# Designing a minibinder for an S4 domain protein

The target was an RNA-binding S4 domain-containing protein from Bacillota. Its site was a patch of helices and connecting loops, mixing charged and hydrophobic side chains, and the binder was a helical minibinder of 94 residues.

Target sequence: MLETRFRDLVRLCAAGGRARFSAFLDEREAFEARKLAEREKAGNILLWGGYPEAERVMLGVFPDFIRPDEAEFPVDAVTAVFRKCDRLSHRDFLGALLHTGMERSALGDILVGEGRCVFFCRREISDFLLLQISKIGGTGVRMTKGFDGPLPEARRFEEWDAVVASARLDCAAAAAVSTSREKASAMIRSGLVQLNHETVVSPSEEVREGDTISVRGKGRFALDQVGPVTKKGRLILRGRKYL

Starting binder: SEFEKKKREVMRDFFKMFTENIGLLDDEDQELFSSFFRRFLKLFSKKAKRFNDEDFEELLKKTKKLRKAFKDPRANREEARKLMSEIIDFLERR

Folding the sequences together gives this model.
Amino acid sequence: MLETRFRDLVRLCAAGGRARFSAFLDEREAFEARKLAEREKAGNILLWGGYPEAERVMLGVFPDFIRPDEAEFPVDAVTAVFRKCDRLSHRDFLGALLHTGMERSALGDILVGEGRCVFFCRREISDFLLLQISKIGGTGVRMTKGFDGPLPEARRFEEWDAVVASARLDCAAAAAVSTSREKASAMIRSGLVQLNHETVVSPSEEVREGDTISVRGKGRFALDQVGPVTKKGRLILRGRKYL
Amino acid sequence: SEFEKKKREVMRDFFKMFTENIGLLDDEDQELFSSFFRRFLKLFSKKAKRFNDEDFEELLKKTKKLRKAFKDPRANREEARKLMSEIIDFLERR
């Protein structure tokens, strides 16, 4: 359980007087870690994955007398350069990295653009990767530590907005997938909808800013804004559909 | 190839041991294990090409013993340090 791992990190941090860090968390674990940080009202916890919008993050626990600092995390960035005419995908990079024998928990986000990929990893493995990987698929790559300039786009998305009756999951899901509230409610009751990576079967479940709604067969949606209320008493929702 | 499969098996076991344990060790053990991990990666990357089947089996055995020792790192601290030293010595001799 993530909570057990968190308490172990806190105990070790207190005993040793130094910051403690988890492995890279998957999306569900990262969401749980964010919830845990809020619930504990801990001022000395930080989540970091190498850049501000990172989805895969480590949990850092810091002593009370130290200001949490992203620079303390054992995260390295690696830039892989390849010819723009070569088409390498996130899947290509992930496959090559995992083929070295490492686990996904040693890897942060993998950001692929034209002719360039920036990915994040546990600091202890970056030099090994530079030695081991000179090709991905049949494509030659040149890897260096760090990155220059803006990061490649992490994910593509399409913005959406809607005006709904209330902050209910059935309302938000219906708006997000452009269907009726009745059909959305049926999908929720049938277990086809996840809220923050957990299946929810209650159509009346409240949604909040920062939530992620996943609808099987329709996509994943971030809920960026809940409100304000319109003149007619309806609720404005804004978000992003992951492509 | 059979060689690449065995190389990956060693690497997978070693990575799993590192990622499962590094964050849960005390300060001294964490630094020691992190240093050992980086040295192992460097040596194995250079030396694995010279391994026969017996070398891979021996290294896998040592790695599994070390992983088992990390189930209780305080109780097994000296055994873990001994195993780490043995692994480095083994790699250096190849």
């Amino acid at each position: 359980m993530l909570e057990t791992r968190f308490r172990d990190l806190v105990r070790l941090c207190a005993a040793g007087g130094r910051a403690r860090f988890s492995a890279f968390l998957d999306e569900r674990e990262a969401f749980e870690a964010r919830k845990l940080a809020e619930r504990e009202k801990a001022g000395n916890i930080l989540l970091w994955g190498g850049y501000p919008e990172a989805e895969r993050v480590m949990l850092g626990v810091f002593p009370d007398f130290i200001r949490p600092d992203e620079a303390e995390f054992p995260v390295d960035a690696v830039t892989a350069v390849f010819r723009k005419c070569d088409r390498l995908s996130h899947r290509d990079f992930l496959g090559a990295l995992l083929h070295t024998g490492m686990e996904r928990s040693a890897l942060g986000d993998i950001l692929v653009g034209e002719g360039r990929c920036v990915f994040f990893c546990r600091r202890e493995i970056s030099d090994f990767l530079l030695l081991q990987i000179s090709k991905i698929g049949g494509t030659g790559v040149r890897m260096t530590k760090g990155f220059d300039g803006p990061l490649p786009e992490a994910r593509r998305f399409e913005e959406w907005d809607a005006v709904v009756a209330s902050a209910r999951l059935d309302c938000a899901a219906a708006a997000a997938v452009s269907t009726s509230r009745e059909k959305a409610s049926a999908m929720i009751r049938s277990g086809l909808v996840q809220l923050n990576h957990e299946t929810v079967v209650s159509p009346s479940e409240e949604v909040r800013e920062g939530d992620t709604i996943s609808v099987r067969g329709k996509g994943r949606f971030a809920l960026d804004q809940v409100g304000p209320v319109t003149k007619k008493g309806r609720l404005i929702l804004r978000g992003r559909k992951y492509l | 190839s059979e060689f690449e499969k065995k190389k990956r098996e060693v690497m997978r076991d070693f990575f799993k041991m590192f990622t499962e344990n590094i964050g849960l060790l005390d300060d001294e053990d964490q630094e020691l294990f992190s240093s050992f991990f980086r040295r192992f990666l460097k040596l194995f990357s250079k030396k694995a090409k010279r391994f026969n089947d017996e070398d891979f089996e021996e290294l896998l055995k040592k790695t599994k013993k070390l992983r088992k020792a990390f189930k209780d790192p305080r109780a097994n601290r000296e055994e873990a340090r001994k195993l780490m030293s043995e692994i480095i010595d083994f790699l250096e001799r190849r």

Every structure and outcome here came from computed predictions, with nothing measured. Each mutant was made from, and compared with, the best design up to that point, called the parent sequence.

## The first helix and the loop beyond it

Mutant 1 changed R to M at position 12, F to W at 15, Q to L at 30 and R to Q at 38, for a predicted loss. The binder's F15 had rested against target G101, M102, I125 and F128. The larger tryptophan reached target E103, S105, A106 and R122 but left G101 and F128, and the binder lost both hydrogen bonds to target E103 and E124. The ring may have fitted poorly, though any of the edits could have contributed.

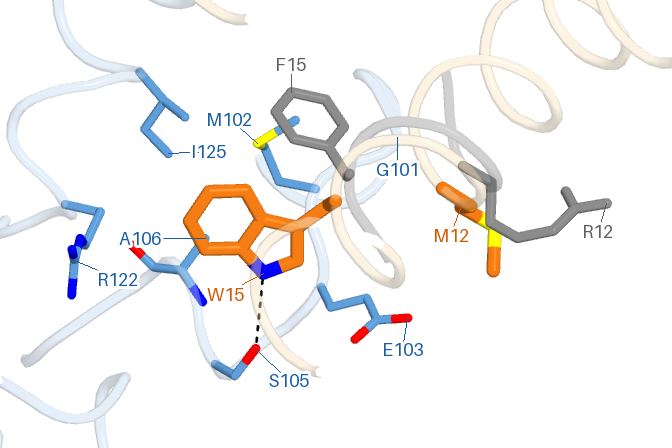
F to W at 15 and R to M at 12 near target G101, M102 and I125, with old side chains gray, new ones orange and target residues blue. Only one of the repeated predictions is pictured each time, with dashes for its possible hydrogen bonds; the text follows the consensus of the predictions, so the two can differ.

Mutant 2 combined L to I at position 25, D to P at 26, D to N at 27 and L to V at 41. The predicted loss was large, and the binder could not be placed reliably. In the parent sequence, binder L25 and D27 had engaged target R20, while binder L41 lay on target I125 and F128, so two regions were disturbed at once.

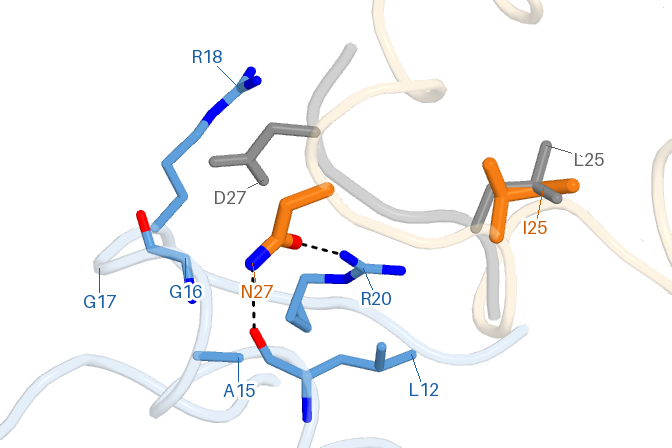
D to N at 27 and L to I at 25 near target R18 and R20.

Mutant 3, K to H at position 16 and F to Q at 18, also brought a large predicted loss with no dependable pose. Binder K16 had touched target E103, and binder F18 had lain against target R122 and E124. An aromatic ring can cover the carbon stems of such charged residues, something glutamine probably did less well.

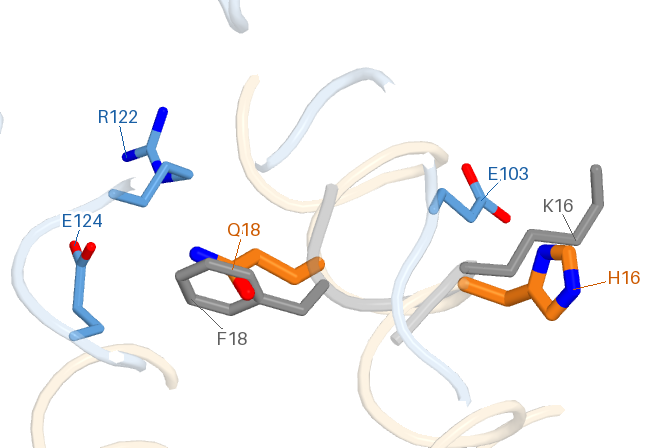
F to Q at 18 and K to H at 16 near target E103, R122 and E124.

## The second helix and its neighbours

Mutant 4 paired D to N at position 27 with E to D at 31 and produced a large predicted gain. Binder D27 had formed a salt bridge with target R20. Asparagine, which can both donate and accept hydrogen bonds, bonded to target R18, R20 and the backbone of G16, while the shorter acid at 31 kept its salt bridge to target R18. The richer network was a plausible cause, although the edits were not separated. Both entered the parent sequence.

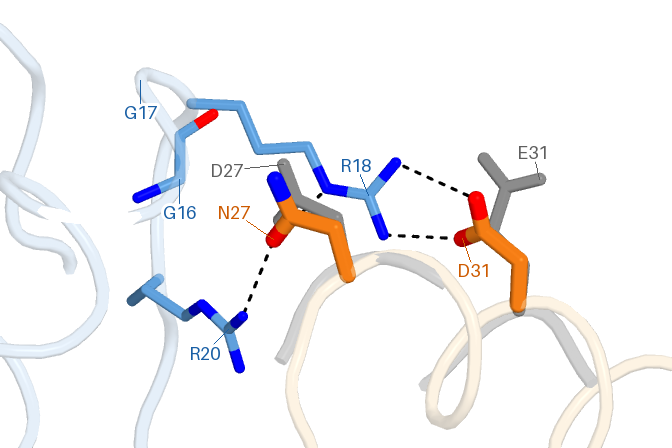
D to N at 27 and E to D at 31 beside target G16, R18 and R20.

In mutant 5, R to Q at position 12 and R to W at 38 led to a large predicted loss. Binder position 12 still touched target G101, but the tryptophan only grazed target E124, where arginine had lain against it. Removing a positive charge beside that acid may have been costly.

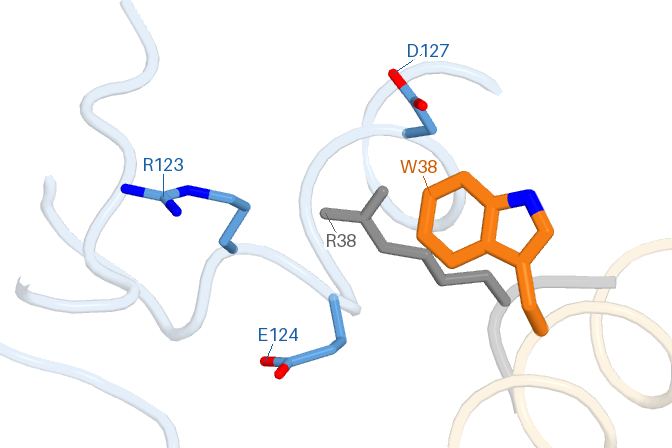
R to W at 38 near target R123, E124 and D127.

Mutant 6 changed Q to E at position 30, a predicted gain that was carried forward. The glutamine's hydrogen bond to target R18 disappeared, and glutamate only brushed target R18 and R20. Direct contacts did not explain the gain, though an acid could attract those arginines from a distance. Binder L24 also settled against target L12.

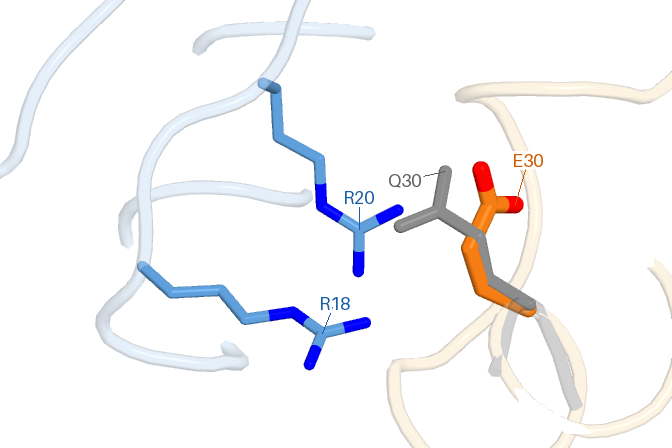
Q to E at 30 near target R18 and R20.

## The connecting loop and the helices on either side

Mutant 7 carried I to Q at position 22, L to I at 24, F to L at 37 and S to N at 45. A large predicted loss followed. The new Q22 still touched target R122 and N45 still bonded to target Q132, but I24 drew back from target L12, and binder S34 and R38 lost hold of target E124. No single edit could be blamed.

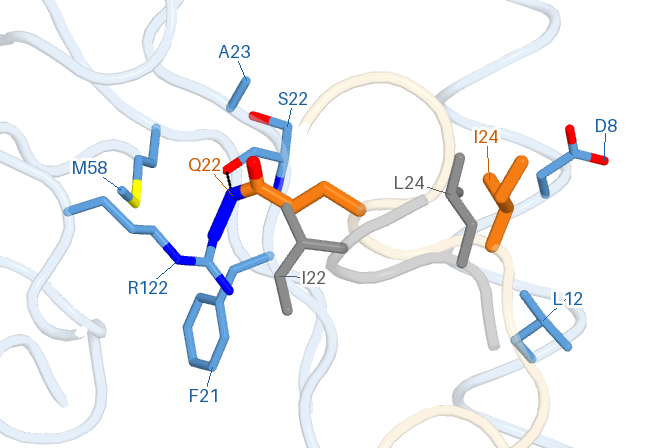
I to Q at 22 and L to I at 24 near target L12, A23 and R122.

Mutant 8, L to A at position 25 alone, was enough for a large predicted loss. That residue's backbone hydrogen bond to target R20 survived, so its own contacts offered no explanation. The leucine may have supported the shape of the binder's loop.

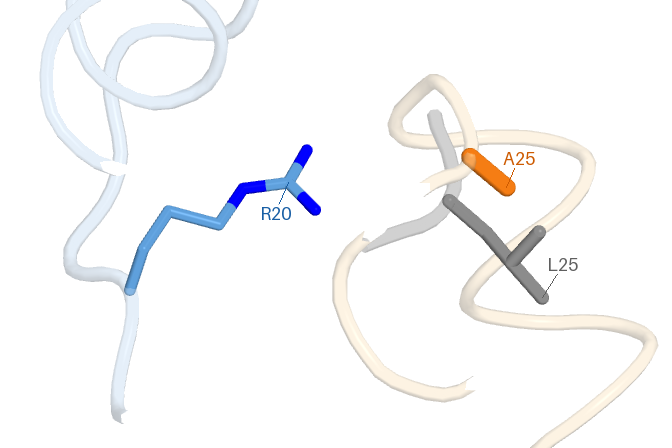
L to A at 25 beside target R20.

With D to K at position 31, mutant 9 suffered a large predicted loss. The salt bridge to target R18 vanished, and the lysine found no lasting partner. Binder E30 paired with R18 instead, but that did not compensate, perhaps because a positive charge now sat close to the arginine.

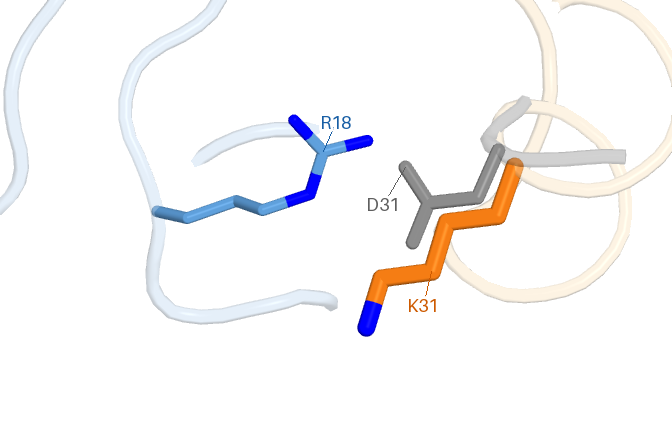
D to K at 31 near target R18.

## The helical faces around target G101 and E124

Mutant 10 changed R to Y at position 12, with no appreciable predicted change. Tyrosine leaned on target G101, which arginine had only skimmed, while binder L24 slipped off target L12. The parent sequence stayed as it was.

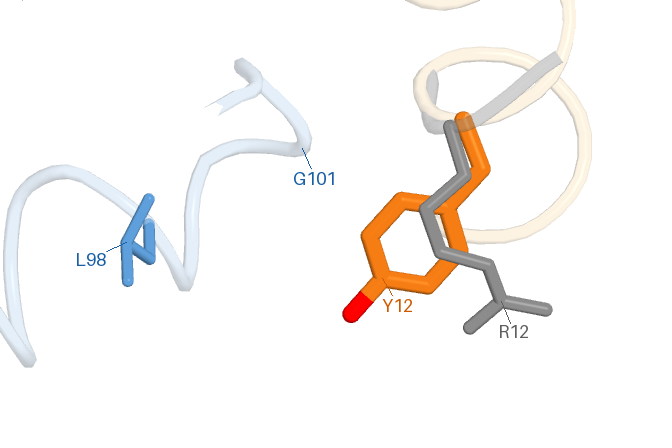
R to Y at 12 near target L98 and G101.

Mutant 11 introduced M to H at position 11, R to H at 12, F to T at 15 and F to K at 37. It gave a large predicted loss and no trustworthy pose. Binder M11 and F15 had both covered target F128, with F15 also reaching M102 and I125. More polar replacements probably suited this greasy patch poorly.

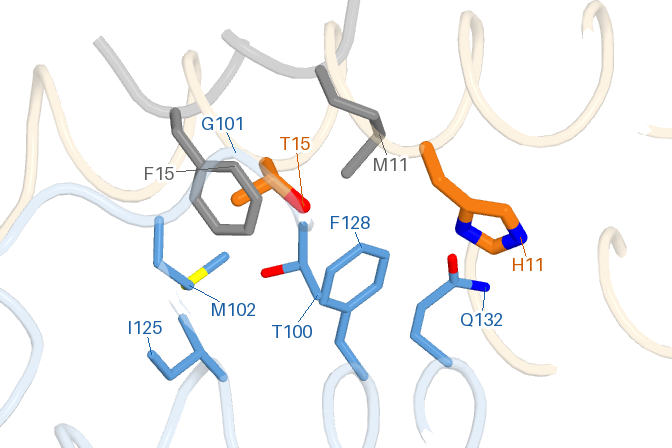
F to T at 15 and M to H at 11 near target M102, I125 and F128.

For mutant 12, F to H at position 18 and D to L at 26, the predicted loss was again large, and the pose uncertain. Binder D26 had scarcely reached target L12 and R20, whereas binder F18 had rested on target R122 and E124. This echoed mutant 3, although neither isolated position 18.

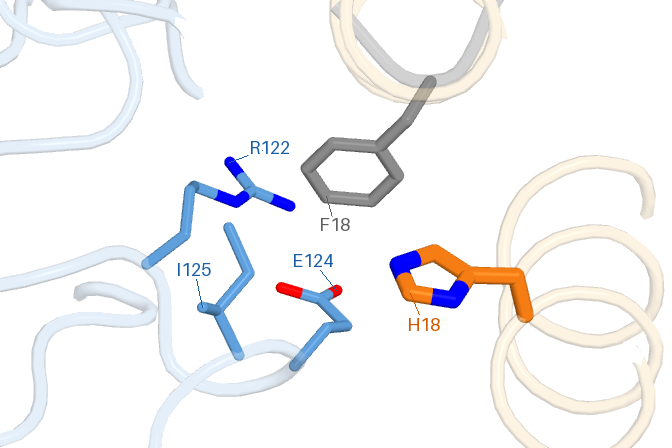
F to H at 18, laid onto the earlier design's pose, near target R122, E124 and I125.

Mutant 13, R to K at position 38, was level with the parent sequence in the prediction and was not kept. Lysine lay against target E124 as arginine had, suggesting that either long, positive side chain would serve.

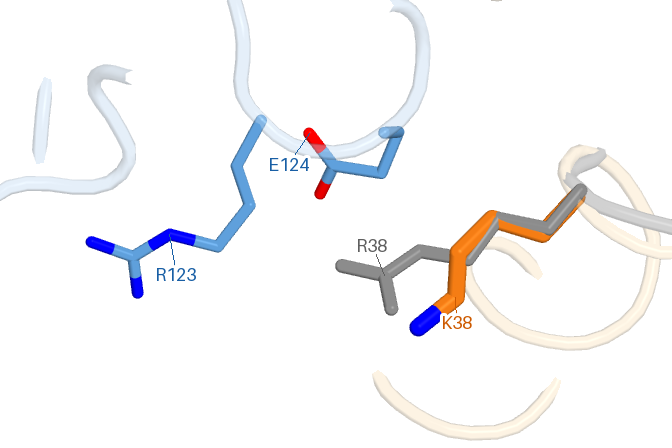
R to K at 38 beside target R123 and E124.

## Across the whole interface

Mutant 14 made L to I at position 24, N to S at 27, R to H at 38 and L to Y at 41, yielding a large predicted loss. Serine kept hydrogen bonds to target R18 and R20 but no longer reached G16. Binder I24 loosened from target L12 and H38 left target E124, while Y41 stayed on target F128. Several weakened contacts may have added up.

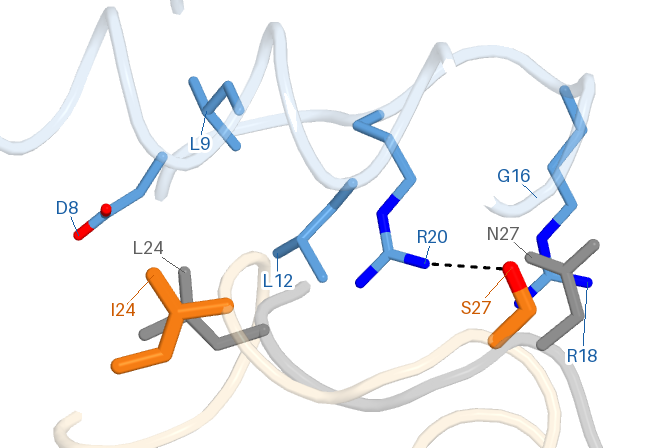
N to S at 27 and L to I at 24 near target L12, G16, R18 and R20.

Mutant 15 combined M to L at position 11, T to I at 19, F to V at 37 and R to A at 67. The result was a predicted gain, and all four joined the parent sequence. Isoleucine gave up threonine's hydrogen bond to target E103 but nestled against E103, S105 and A106. Binder L11 stayed on target F128, V37 remained marginal, and A67 made no stable contact. Broader packing at 19 may have helped, but it was not tested alone.

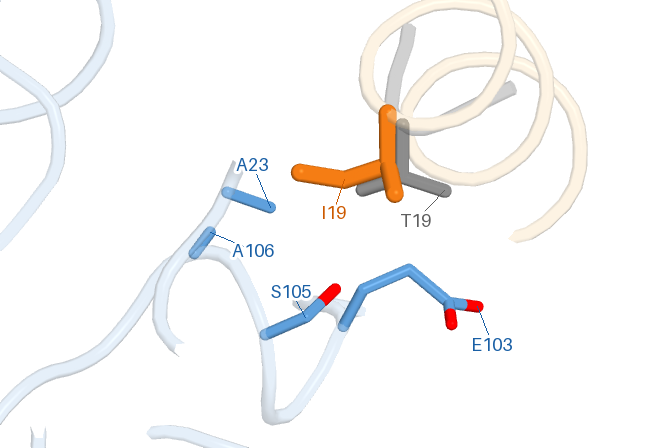
T to I at 19 against target E103, S105 and A106.

Mutant 16 changed R to K at position 12, D to A at 31, R to K at 38 and M to Q at 84. The prediction was essentially unchanged, so the parent sequence stood. The new lysines touched target G101 and E124, and position 84 stayed off the interface. Alanine removed the salt bridge to target R18, and binder N27 lost its hydrogen bonds there too. Unless other edits compensated, that bridge was dispensable, which points to repulsion as the trouble in mutant 9.

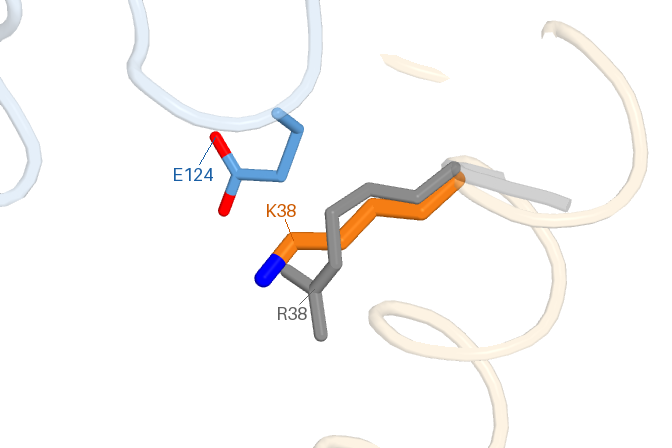
R to K at 38 beside target E124.

## What this target wants from a binder

The best design was mutant 15, a large predicted gain over the start, with a confidently modelled interface. It carried the edits of mutants 4, 6 and 15.

Final binder: SEFEKKKREVLRDFFKMFIENIGLLDNEDEDLFSSFVRRFLKLFSKKAKRFNDEDFEELLKKTKKLAKAFKDPRANREEARKLMSEIIDFLERR

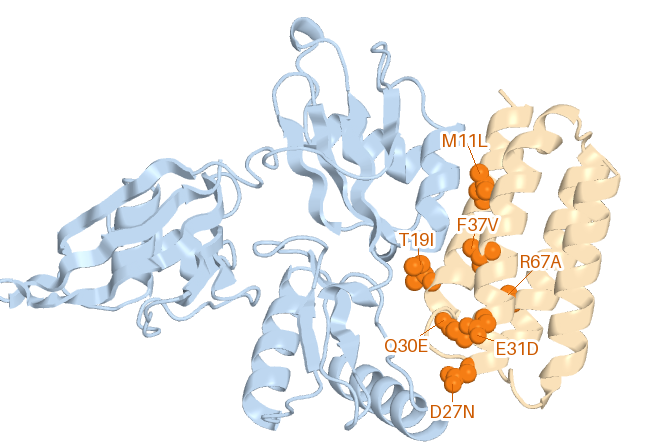
The final complex, with the target pale blue, the binder pale orange and side chains that differ from the start as orange spheres.

The predictions favored hydrophobic side chains at binder positions 11, 15 and 41 over target M102, I125 and F128, along with phenylalanine at 18 against target R122 and E124 and isoleucine at 19 against target A106. Most of that evidence came from grouped edits.

Around target G16, R18 and R20, they favored asparagine at binder position 27, glutamate at 30 and an acid or alanine at 31, with leucines at 24 and 25 in the adjoining loop. Arginine or lysine at 38 suited target E124, and binder position 12 tolerated quite different side chains.

The clearest things to avoid, by these predictions, were lysine at binder position 31 and alanine at 25. Polar replacements at 11, 15 and 18 also looked risky, though they were only tried alongside other edits.